# Antibody Fv swaps against a transposase HTH domain

The target is the transposase IS30-like HTH domain-containing protein from Oscillospiraceae: MAKHMTQDDRKVLEARYNAGQSVAGIARAMSFNYSTIYKELKRGDTGKMDANGRAGYSAELGQKRLYNAKQRLRYRADCPEE

The starting Fv, numbered sequentially along each chain: VH: QVQLQESGAELVRPGASVKLSCKASGYNFTDSLMNWVKQRPGQGLEWIGNIDAQDGITNYNQKFKDKATLTVDKSSNTAYIQLSSPTSEDSAVYYCTRMDKGPPYWGQGTTLTVSA VL: DIQLTQSPALMSASPGEKVTMTCSASSSVDSIYWYQQKPRSSPKPWIYLEDNLASGVPARFSGSGSGTSYSLTISSMEAEDAATYYCQQPDVSTSTFGGGTKLELK

A model of the two together, with the target as the first chain:
Amino acid sequence: MAKHMTQDDRKVLEARYNAGQSVAGIARAMSFNYSTIYKELKRGDTGKMDANGRAGYSAELGQKRLYNAKQRLRYRADCPEE
Amino acid sequence: QVQLQESGAELVRPGASVKLSCKASGYNFTDSLMNWVKQRPGQGLEWIGNIDAQDGITNYNQKFKDKATLTVDKSSNTAYIQLSSPTSEDSAVYYCTRMDKGPPYWGQGTTLTVSA
Amino acid sequence: DIQLTQSPALMSASPGEKVTMTCSASSSVDSIYWYQQKPRSSPKPWIYLEDNLASGVPARFSGSGSGTSYSLTISSMEAEDAATYYCQQPDVSTSTFGGGTKLELK
Repeated sequence: MAKHMTQDDRKVLEARYNAGQSVAGIARAMSFNYSTIYKELKRGDTGKMDANGRAGYSAELGQKRLYNAKQRLRYRADCPEE
Repeated sequence: QVQLQESGAELVRPGASVKLSCKASGYNFTDSLMNWVKQRPGQGLEWIGNIDAQDGITNYNQKFKDKATLTVDKSSNTAYIQLSSPTSEDSAVYYCTRMDKGPPYWGQGTTLTVSA
Repeated sequence: DIQLTQSPALMSASPGEKVTMTCSASSSVDSIYWYQQKPRSSPKPWIYLEDNLASGVPARFSGSGSGTSYSLTISSMEAEDAATYYCQQPDVSTSTFGGGTKLELK
């Protein structure tokens, strides 16, 4: 069963990632599948290189983009066909 | 630009241990897993195992646990696969590949031929 | 270990036909990757994280699915699409590949 990432999980991911931990180490420590971690890193990608020489990640940005995606689905479901 | 450069083709006799290499560039070597994949001529893809370049922790396909040993050298950004007691069943192309949040990256493959 | 079963093992399509192939997992997986391989060539990343096209992949390709059922679709077959396609579940502890679907030009 795929485990869903909470906002607290995103904050833990951000802290571990900023500390330079490998994605494999993070996945083991947090009990998430690789694809779950990679999907979140893609979602919260800052577009900038971080201090560890890899693509930056922001838990705040990840949460915001997930929230915005959910609001678009609710909006489409609530709108009449026109 | 991520690149995975694998060592050249190898021809070995049965039983003669062989070590293939995969040199990484264009990313921080210690921030992801290196995977190894085997493909025999005319056959599908088989996952051999992976190694976390940061701490050396490995995972193996049970089929290859007694055949393959995965290691890394952080100073040269190089991953290795050592094959023990090779037989003709080990003749194949060996790929190194790394996972990323984008498309995975693959080396060009190393052809290993095991013949008497 | 999660078994991946690709269906069909072999198929053919004429130019312009819609093509759909499937990858079924023995238990739920988080994501599926797809690879295209032509004879005497290394596998090429094609679709990653179940529905993202790799760089240079034509827009006629798409990926979809969740849980135990995933598919790769070509909206309109072209001759260059004839190849073998492999799916992979990229679990960190035991990754697995499907057996492949060979797509031939009819």

All structures here are predictions, and the binding outcomes are computed from their interfaces rather than measured.

## Round 1: light-chain D91N

With light-chain D91N in place, the binder is predicted to underperform the baseline, our starting design, by a wide margin. D91, in CDR-L3, only grazes target N33, yet the variant cannot be placed reliably on the target. That faint contact does not explain the loss. D91 stays.

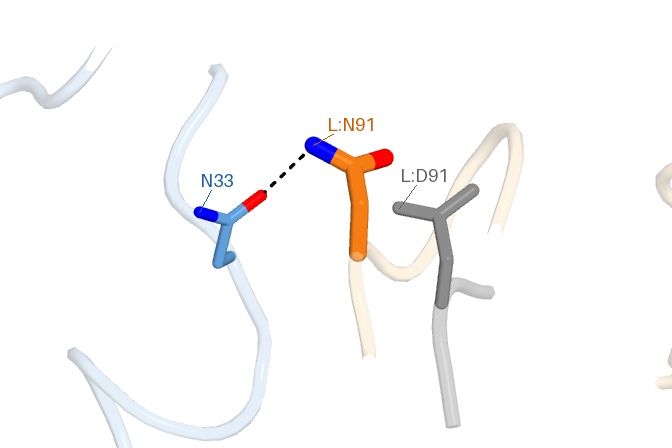
Light-chain D91N near target N33, with the old side chain gray, the new one orange and target residues blue. Dashes in these pictures mark polar contacts in a single prediction; the discussion ignores those that don't recur across predictions.

## Round 2: heavy-chain D100W + light-chain D91L

Heavy-chain D100W + light-chain D91L is predicted to destabilize the complex severely, leaving no dependable binding geometry. D100, in CDR-H3, just brushes target Y38, as D91 does target N33. Both swaps trade a small acid for a larger hydrophobic group, and either could be responsible. Neither is kept.

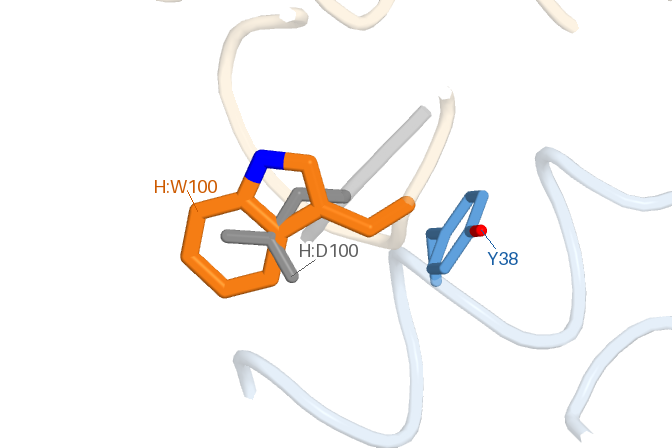
Heavy-chain D100W near target Y38, with the variant overlaid on the earlier pose.

## Round 3: heavy-chain K101R

Provided heavy-chain K101R is present, the binder's hold is expected to tighten. The CDR-H3 lysine lies against target Y38 and K42 and forms a salt bridge with D45. Arginine gives up that bridge but keeps the packing, extends it to target L41 and A55, and hydrogen-bonds to Y17 and the A55 backbone. Its broad guanidinium group probably suits this site by offering a flat surface and several hydrogen-bond donors together. R101 joins the baseline.

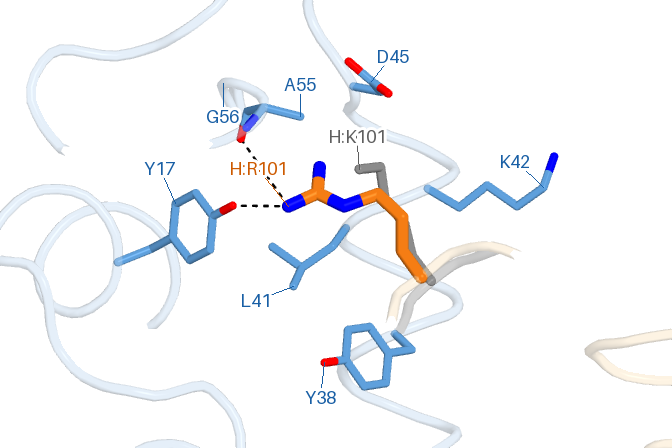
Heavy-chain K101R among target Y17, Y38, L41, K42, D45 and A55.

## Round 4: heavy-chain D52L

In predicted binding, heavy-chain D52L is a long step backward, and no trustworthy pose emerges. D52, in CDR-H2, hydrogen-bonds to target S22, rests against A24 and forms a salt bridge with R28. Leucine can make neither polar interaction, which likely accounts for the loss. The baseline keeps D52.

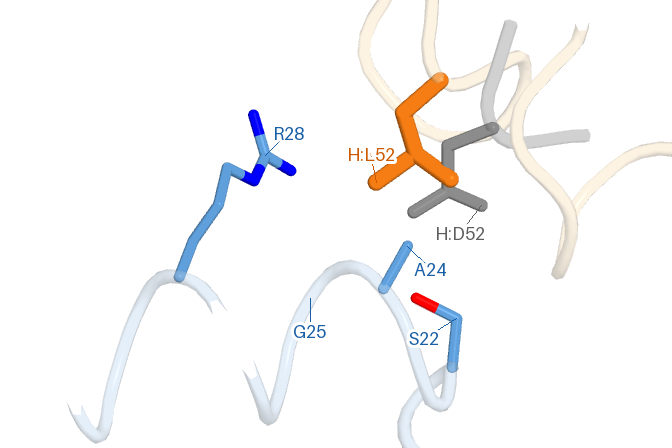
Heavy-chain D52L beside target S22, A24, G25 and R28.

## Round 5: heavy-chain D55Y + D100N + light-chain D30S

Placed in the baseline, heavy-chain D55Y + D100N + light-chain D30S shifts predicted binding very unfavorably, and the docking becomes uncertain. Heavy-chain D55 supplies a second salt bridge to target R28, while D100 skims target Y38. Light-chain D30, in CDR-L1, hydrogen-bonds to target N33 and T36 and, through backbone, to K39. Removing three negative charges may be costly against this basic surface, but their effects cannot be separated. All three swaps are dropped.

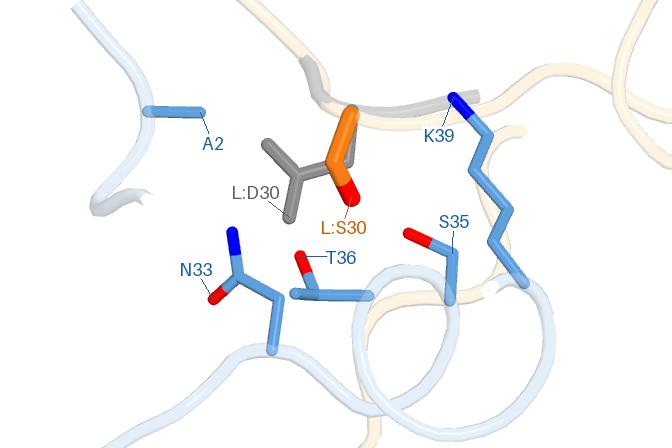
Light-chain D30S near target N33, T36 and K39, with the variant overlaid on the earlier pose.

## Round 6: heavy-chain D100Y + R101K

The bottom line on heavy-chain D100Y + R101K is much poorer predicted binding, with no credible pose. The pair removes the arginine that bonds to target Y17 and A55 and puts a ring where D100 lightly meets target Y38. Since the starting design docks with K101, the tyrosine probably adds to the damage. The baseline stands.

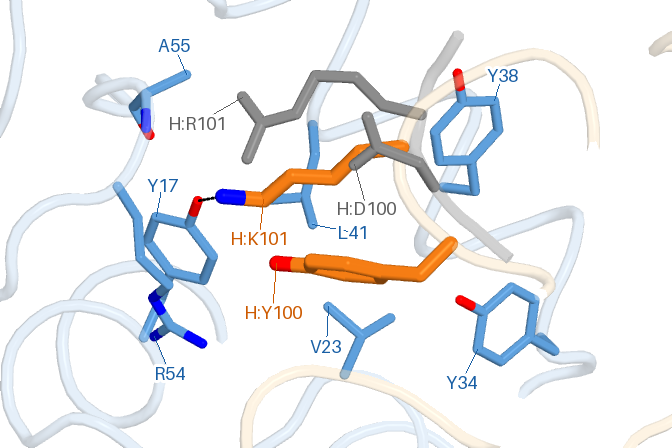
Heavy-chain D100Y and R101K near target Y17, Y34, Y38, L41 and A55.

## Round 7: heavy-chain R101F

With heavy-chain R101F in place, the binder is predicted to fall far short of the baseline and has no well-defined position on the target. Phenylalanine is flat and could in principle pack against target Y38 and L41, but it lacks arginine's charge and its donors for Y17 and the A55 backbone. Packing alone seems insufficient here, and R101 remains.

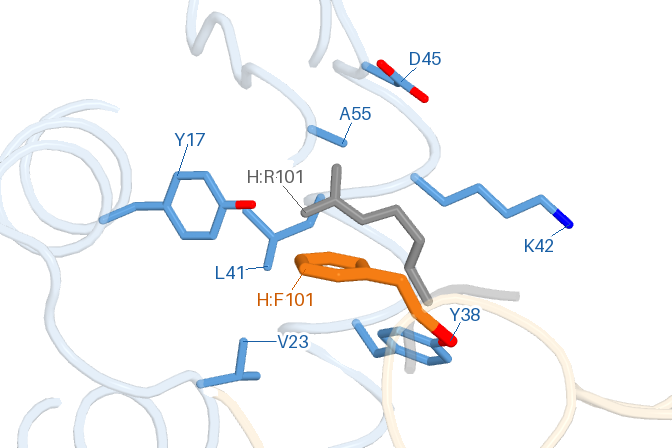
Heavy-chain R101F among target Y17, Y38, L41, K42 and A55.

## Round 8: heavy-chain D52A

Heavy-chain D52A is predicted to destabilize the complex greatly, again leaving the pose unresolved. Alanine is too small to crowd the site, so leucine's bulk is unlikely to be the whole story in round 4. Both swaps remove the carboxylate that links target S22 and R28, the likelier cause. D52 is retained.

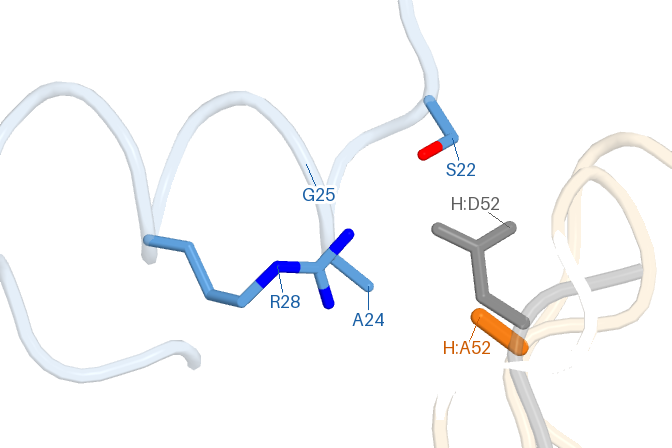
Heavy-chain D52A beside target S22, A24, G25 and R28.

## Round 9: heavy-chain N28Q

With heavy-chain N28Q present, the binder's grip is expected to stay about the same. N28, in CDR-H1, hardly reaches target N52 in the baseline, whereas the longer glutamine hydrogen-bonds to its backbone. Heavy-chain D31 also picks up a backbone bond with target V23. These additions bring no clear benefit, and N28 stays.

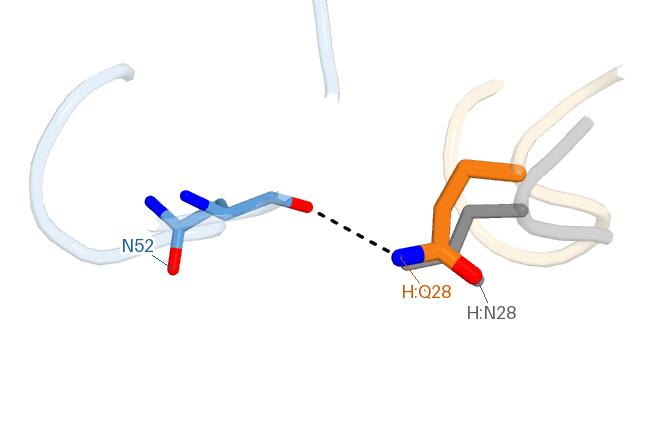
Heavy-chain N28Q next to target N52.

## Round 10: light-chain D30Y

In terms of predicted binding, light-chain D30Y is a major setback, with no convincing arrangement of the complex. Aspartate fits against target N33, hydrogen-bonds to N33 and T36, and has a backbone bond with K39. A bulky, neutral ring probably cannot reproduce that compact polar network. The swap is discarded.

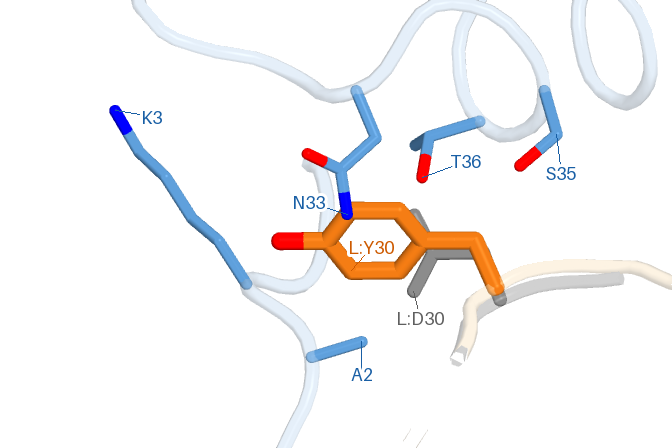
Light-chain D30Y near target A2, K3, N33 and T36, with the variant overlaid on the earlier pose.

## Round 11: heavy-chain N28I

Heavy-chain N28I leaves predicted binding roughly where it was. Isoleucine trades asparagine's faint touch on target N52 for packing against G53, and the backbone bond between heavy-chain D31 and target V23 reappears. Polar and hydrophobic replacements fare alike, suggesting that position 28 contributes little. The baseline is unchanged.

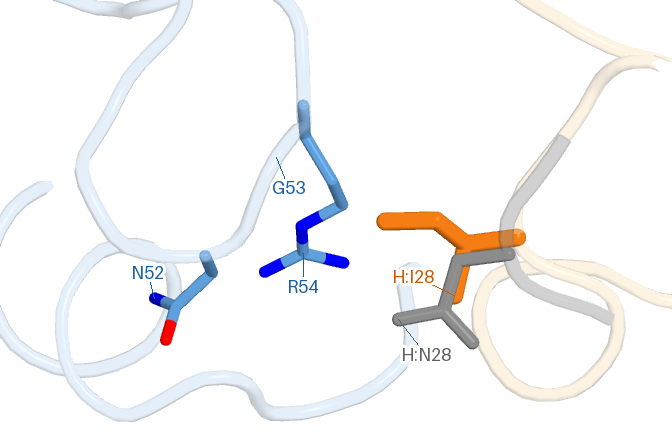
Heavy-chain N28I beside target N52, G53 and R54.

## Round 12: heavy-chain D31W

The verdict on heavy-chain D31W is improved predicted binding. In the baseline this CDR-H1 aspartate only leans on target R54, while tryptophan covers N52, G53 and R54 and makes the backbone bond with V23. Elsewhere, heavy-chain D52 bonds to the target G25 backbone, and both heavy-chain D100 and light-chain L49 engage target Y38.

The V23 bond brings no gain in rounds 9 and 11, so wider coverage of the target loop, perhaps helped by those other contacts, is the better explanation. W31 is carried forward.

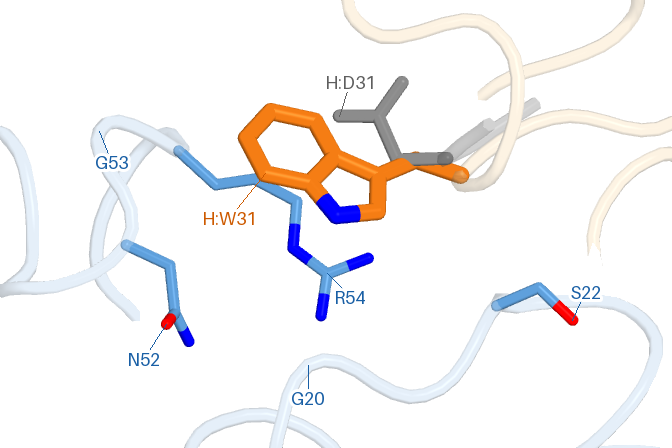
Heavy-chain D31W among target G20, S22, N52, G53 and R54.

## Round 13: heavy-chain W31L + light-chain V92T

With heavy-chain W31L + light-chain V92T in place, the binder is predicted to outperform the baseline. Leucine retains only the packing on target R54, and threonine, in CDR-L3, makes less contact with target Y34 than valine does. Heavy-chain N28 and Q54 gain hydrogen bonds to target N52 and S22 respectively, and heavy-chain R101 gains packing on target K42, while heavy-chain D100 loses its bond to target Y38.

Both swapped residues touch less of the target, so their own contacts do not explain the gain, and neither can be credited alone. Both enter the baseline.

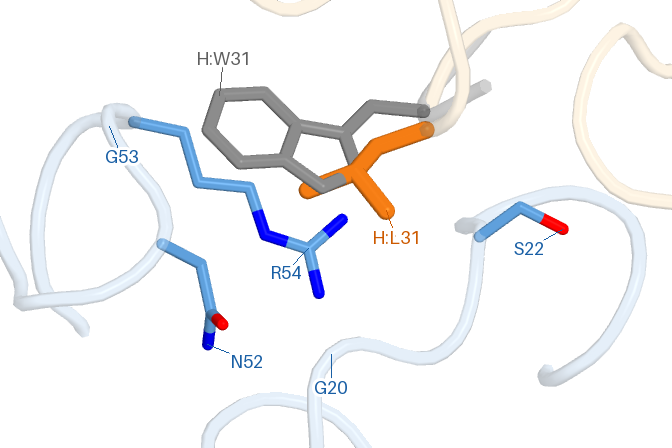
Heavy-chain W31L near target G20, S22, N52, G53 and R54.

## Round 14: heavy-chain D52N + Q54V

Heavy-chain D52N + Q54V is predicted to destabilize the complex sharply, and no reliable pose is found. Asparagine preserves aspartate's shape but cannot form the salt bridge with target R28. Valine removes the CDR-H2 glutamine that lies along target Q21 and S22 and hydrogen-bonds to G20 and S22. The result fits a need for charge at position 52, though either swap could cause it. Neither is adopted.

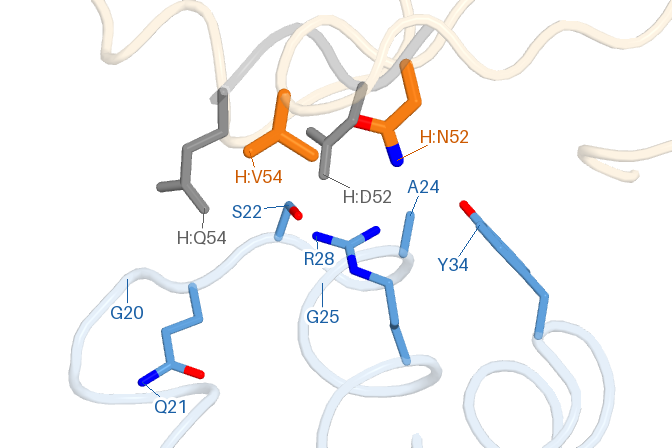
Heavy-chain D52N and Q54V near target G20, Q21, S22 and R28.

## Round 15: heavy-chain L31F + light-chain D30E + P90N

Provided heavy-chain L31F + light-chain D30E + P90N is present, the hold on the target is expected to tighten. Phenylalanine extends leucine's packing on target R54 to G20 and N52 and restores the V23 backbone bond. Glutamate keeps the negative charge and the bonds to target T36 and K39, adding one to the T36 backbone but releasing A2 and N33. N90, in CDR-L3, brushes target Y34, S35 and Y38, where proline brushes only Y34.

Light-chain D91 also gains a backbone bond with target Y34, possibly because replacing the neighboring proline frees the loop. Heavy-chain R101 now packs against target Y17, while heavy-chain M99 loses its packing on target Y38 and the two hydrogen bonds gained in round 13 disappear. No single swap can claim the improvement, and all three are kept.

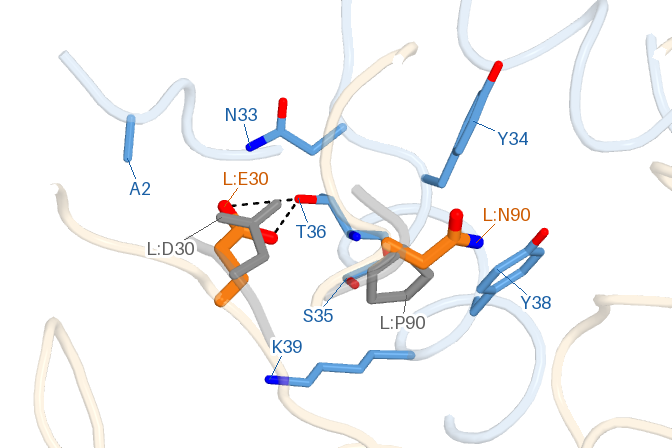
Light-chain D30E and P90N near target N33, Y34, S35, T36, Y38 and K39.

## Round 16: heavy-chain L33Y + I57L + R101H

In terms of predicted binding, heavy-chain L33Y + I57L + R101H is a large step backward. Y33, in CDR-H1, keeps leucine's packing on target A24 and Y34 and adds a hydrogen bond to Y38. L57, in CDR-H2, rests on target R28 as isoleucine does. H101 still meets target Y38 and L41 but loses Y17. Heavy-chain M99 loses its backbone bond to target Y38, while light-chain N52 gains contact with target K42.

The shorter, mostly neutral histidine is a plausible culprit given round 7, but it is not tested alone. None of the three is kept.

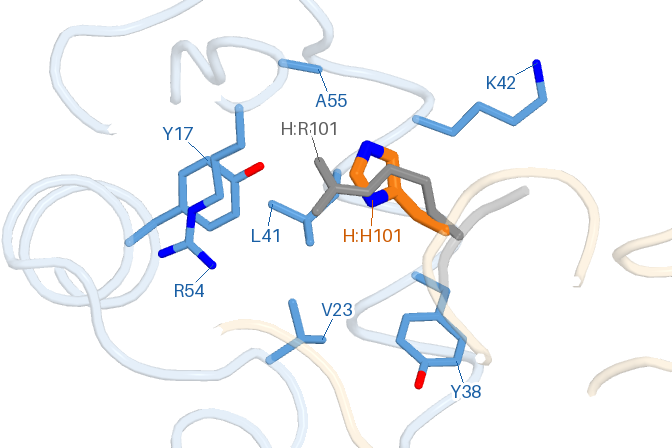
Heavy-chain R101H among target Y17, Y38, L41 and R54.

## What the predictions favor

The best design comes from round 15 and is predicted to bind far better than the start, with a confidently modelled interface. It carries heavy-chain D31F + K101R and light-chain D30E + P90N + V92T: VH: QVQLQESGAELVRPGASVKLSCKASGYNFTFSLMNWVKQRPGQGLEWIGNIDAQDGITNYNQKFKDKATLTVDKSSNTAYIQLSSPTSEDSAVYYCTRMDRGPPYWGQGTTLTVSA VL: DIQLTQSPALMSASPGEKVTMTCSASSSVESIYWYQQKPRSSPKPWIYLEDNLASGVPARFSGSGSGTSYSLTISSMEAEDAATYYCQQNDTSTSTFGGGTKLELK

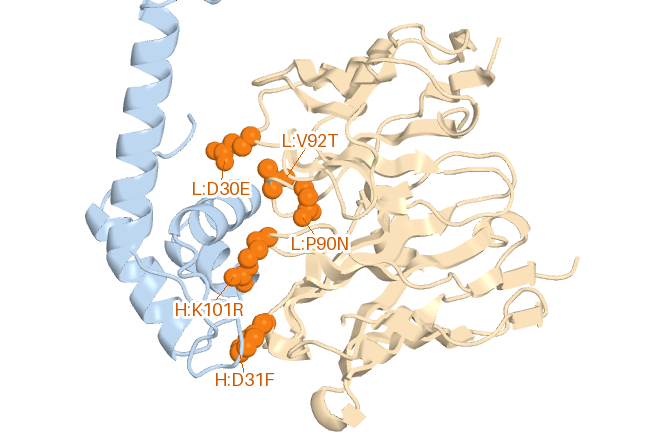
The final complex, with the target pale blue, the binder pale orange and side chains that differ from the start as orange spheres.

The predictions favor acidic side chains facing the target's basic and polar groups. Heavy-chain D52 links target S22, G25 and R28, supported by heavy-chain D55 at R28 and Q54 along G20 to S22. On the light chain, aspartate or glutamate at 30 engages target T36 and K39, E50 pairs with K39, and D91 meets N33 to S35.

They also favor arginine at heavy-chain 101, combining packing with hydrogen bonding around target Y17, Y38 and L41, and a sizable hydrophobic residue at heavy-chain 31 against target R54. Heavy-chain L33 and I57 and light-chain L49 supply further packing, while heavy-chain 28 is tolerant.

Avoid replacing heavy-chain R101 or removing the acids at heavy-chain 52 and light-chain 30 and 91. Treat heavy-chain D100 cautiously too, since every variant that changes it fares much worse in the predictions, though always alongside other swaps. As light-chain D91 shows, sparse contacts do not mean that a residue is free to change.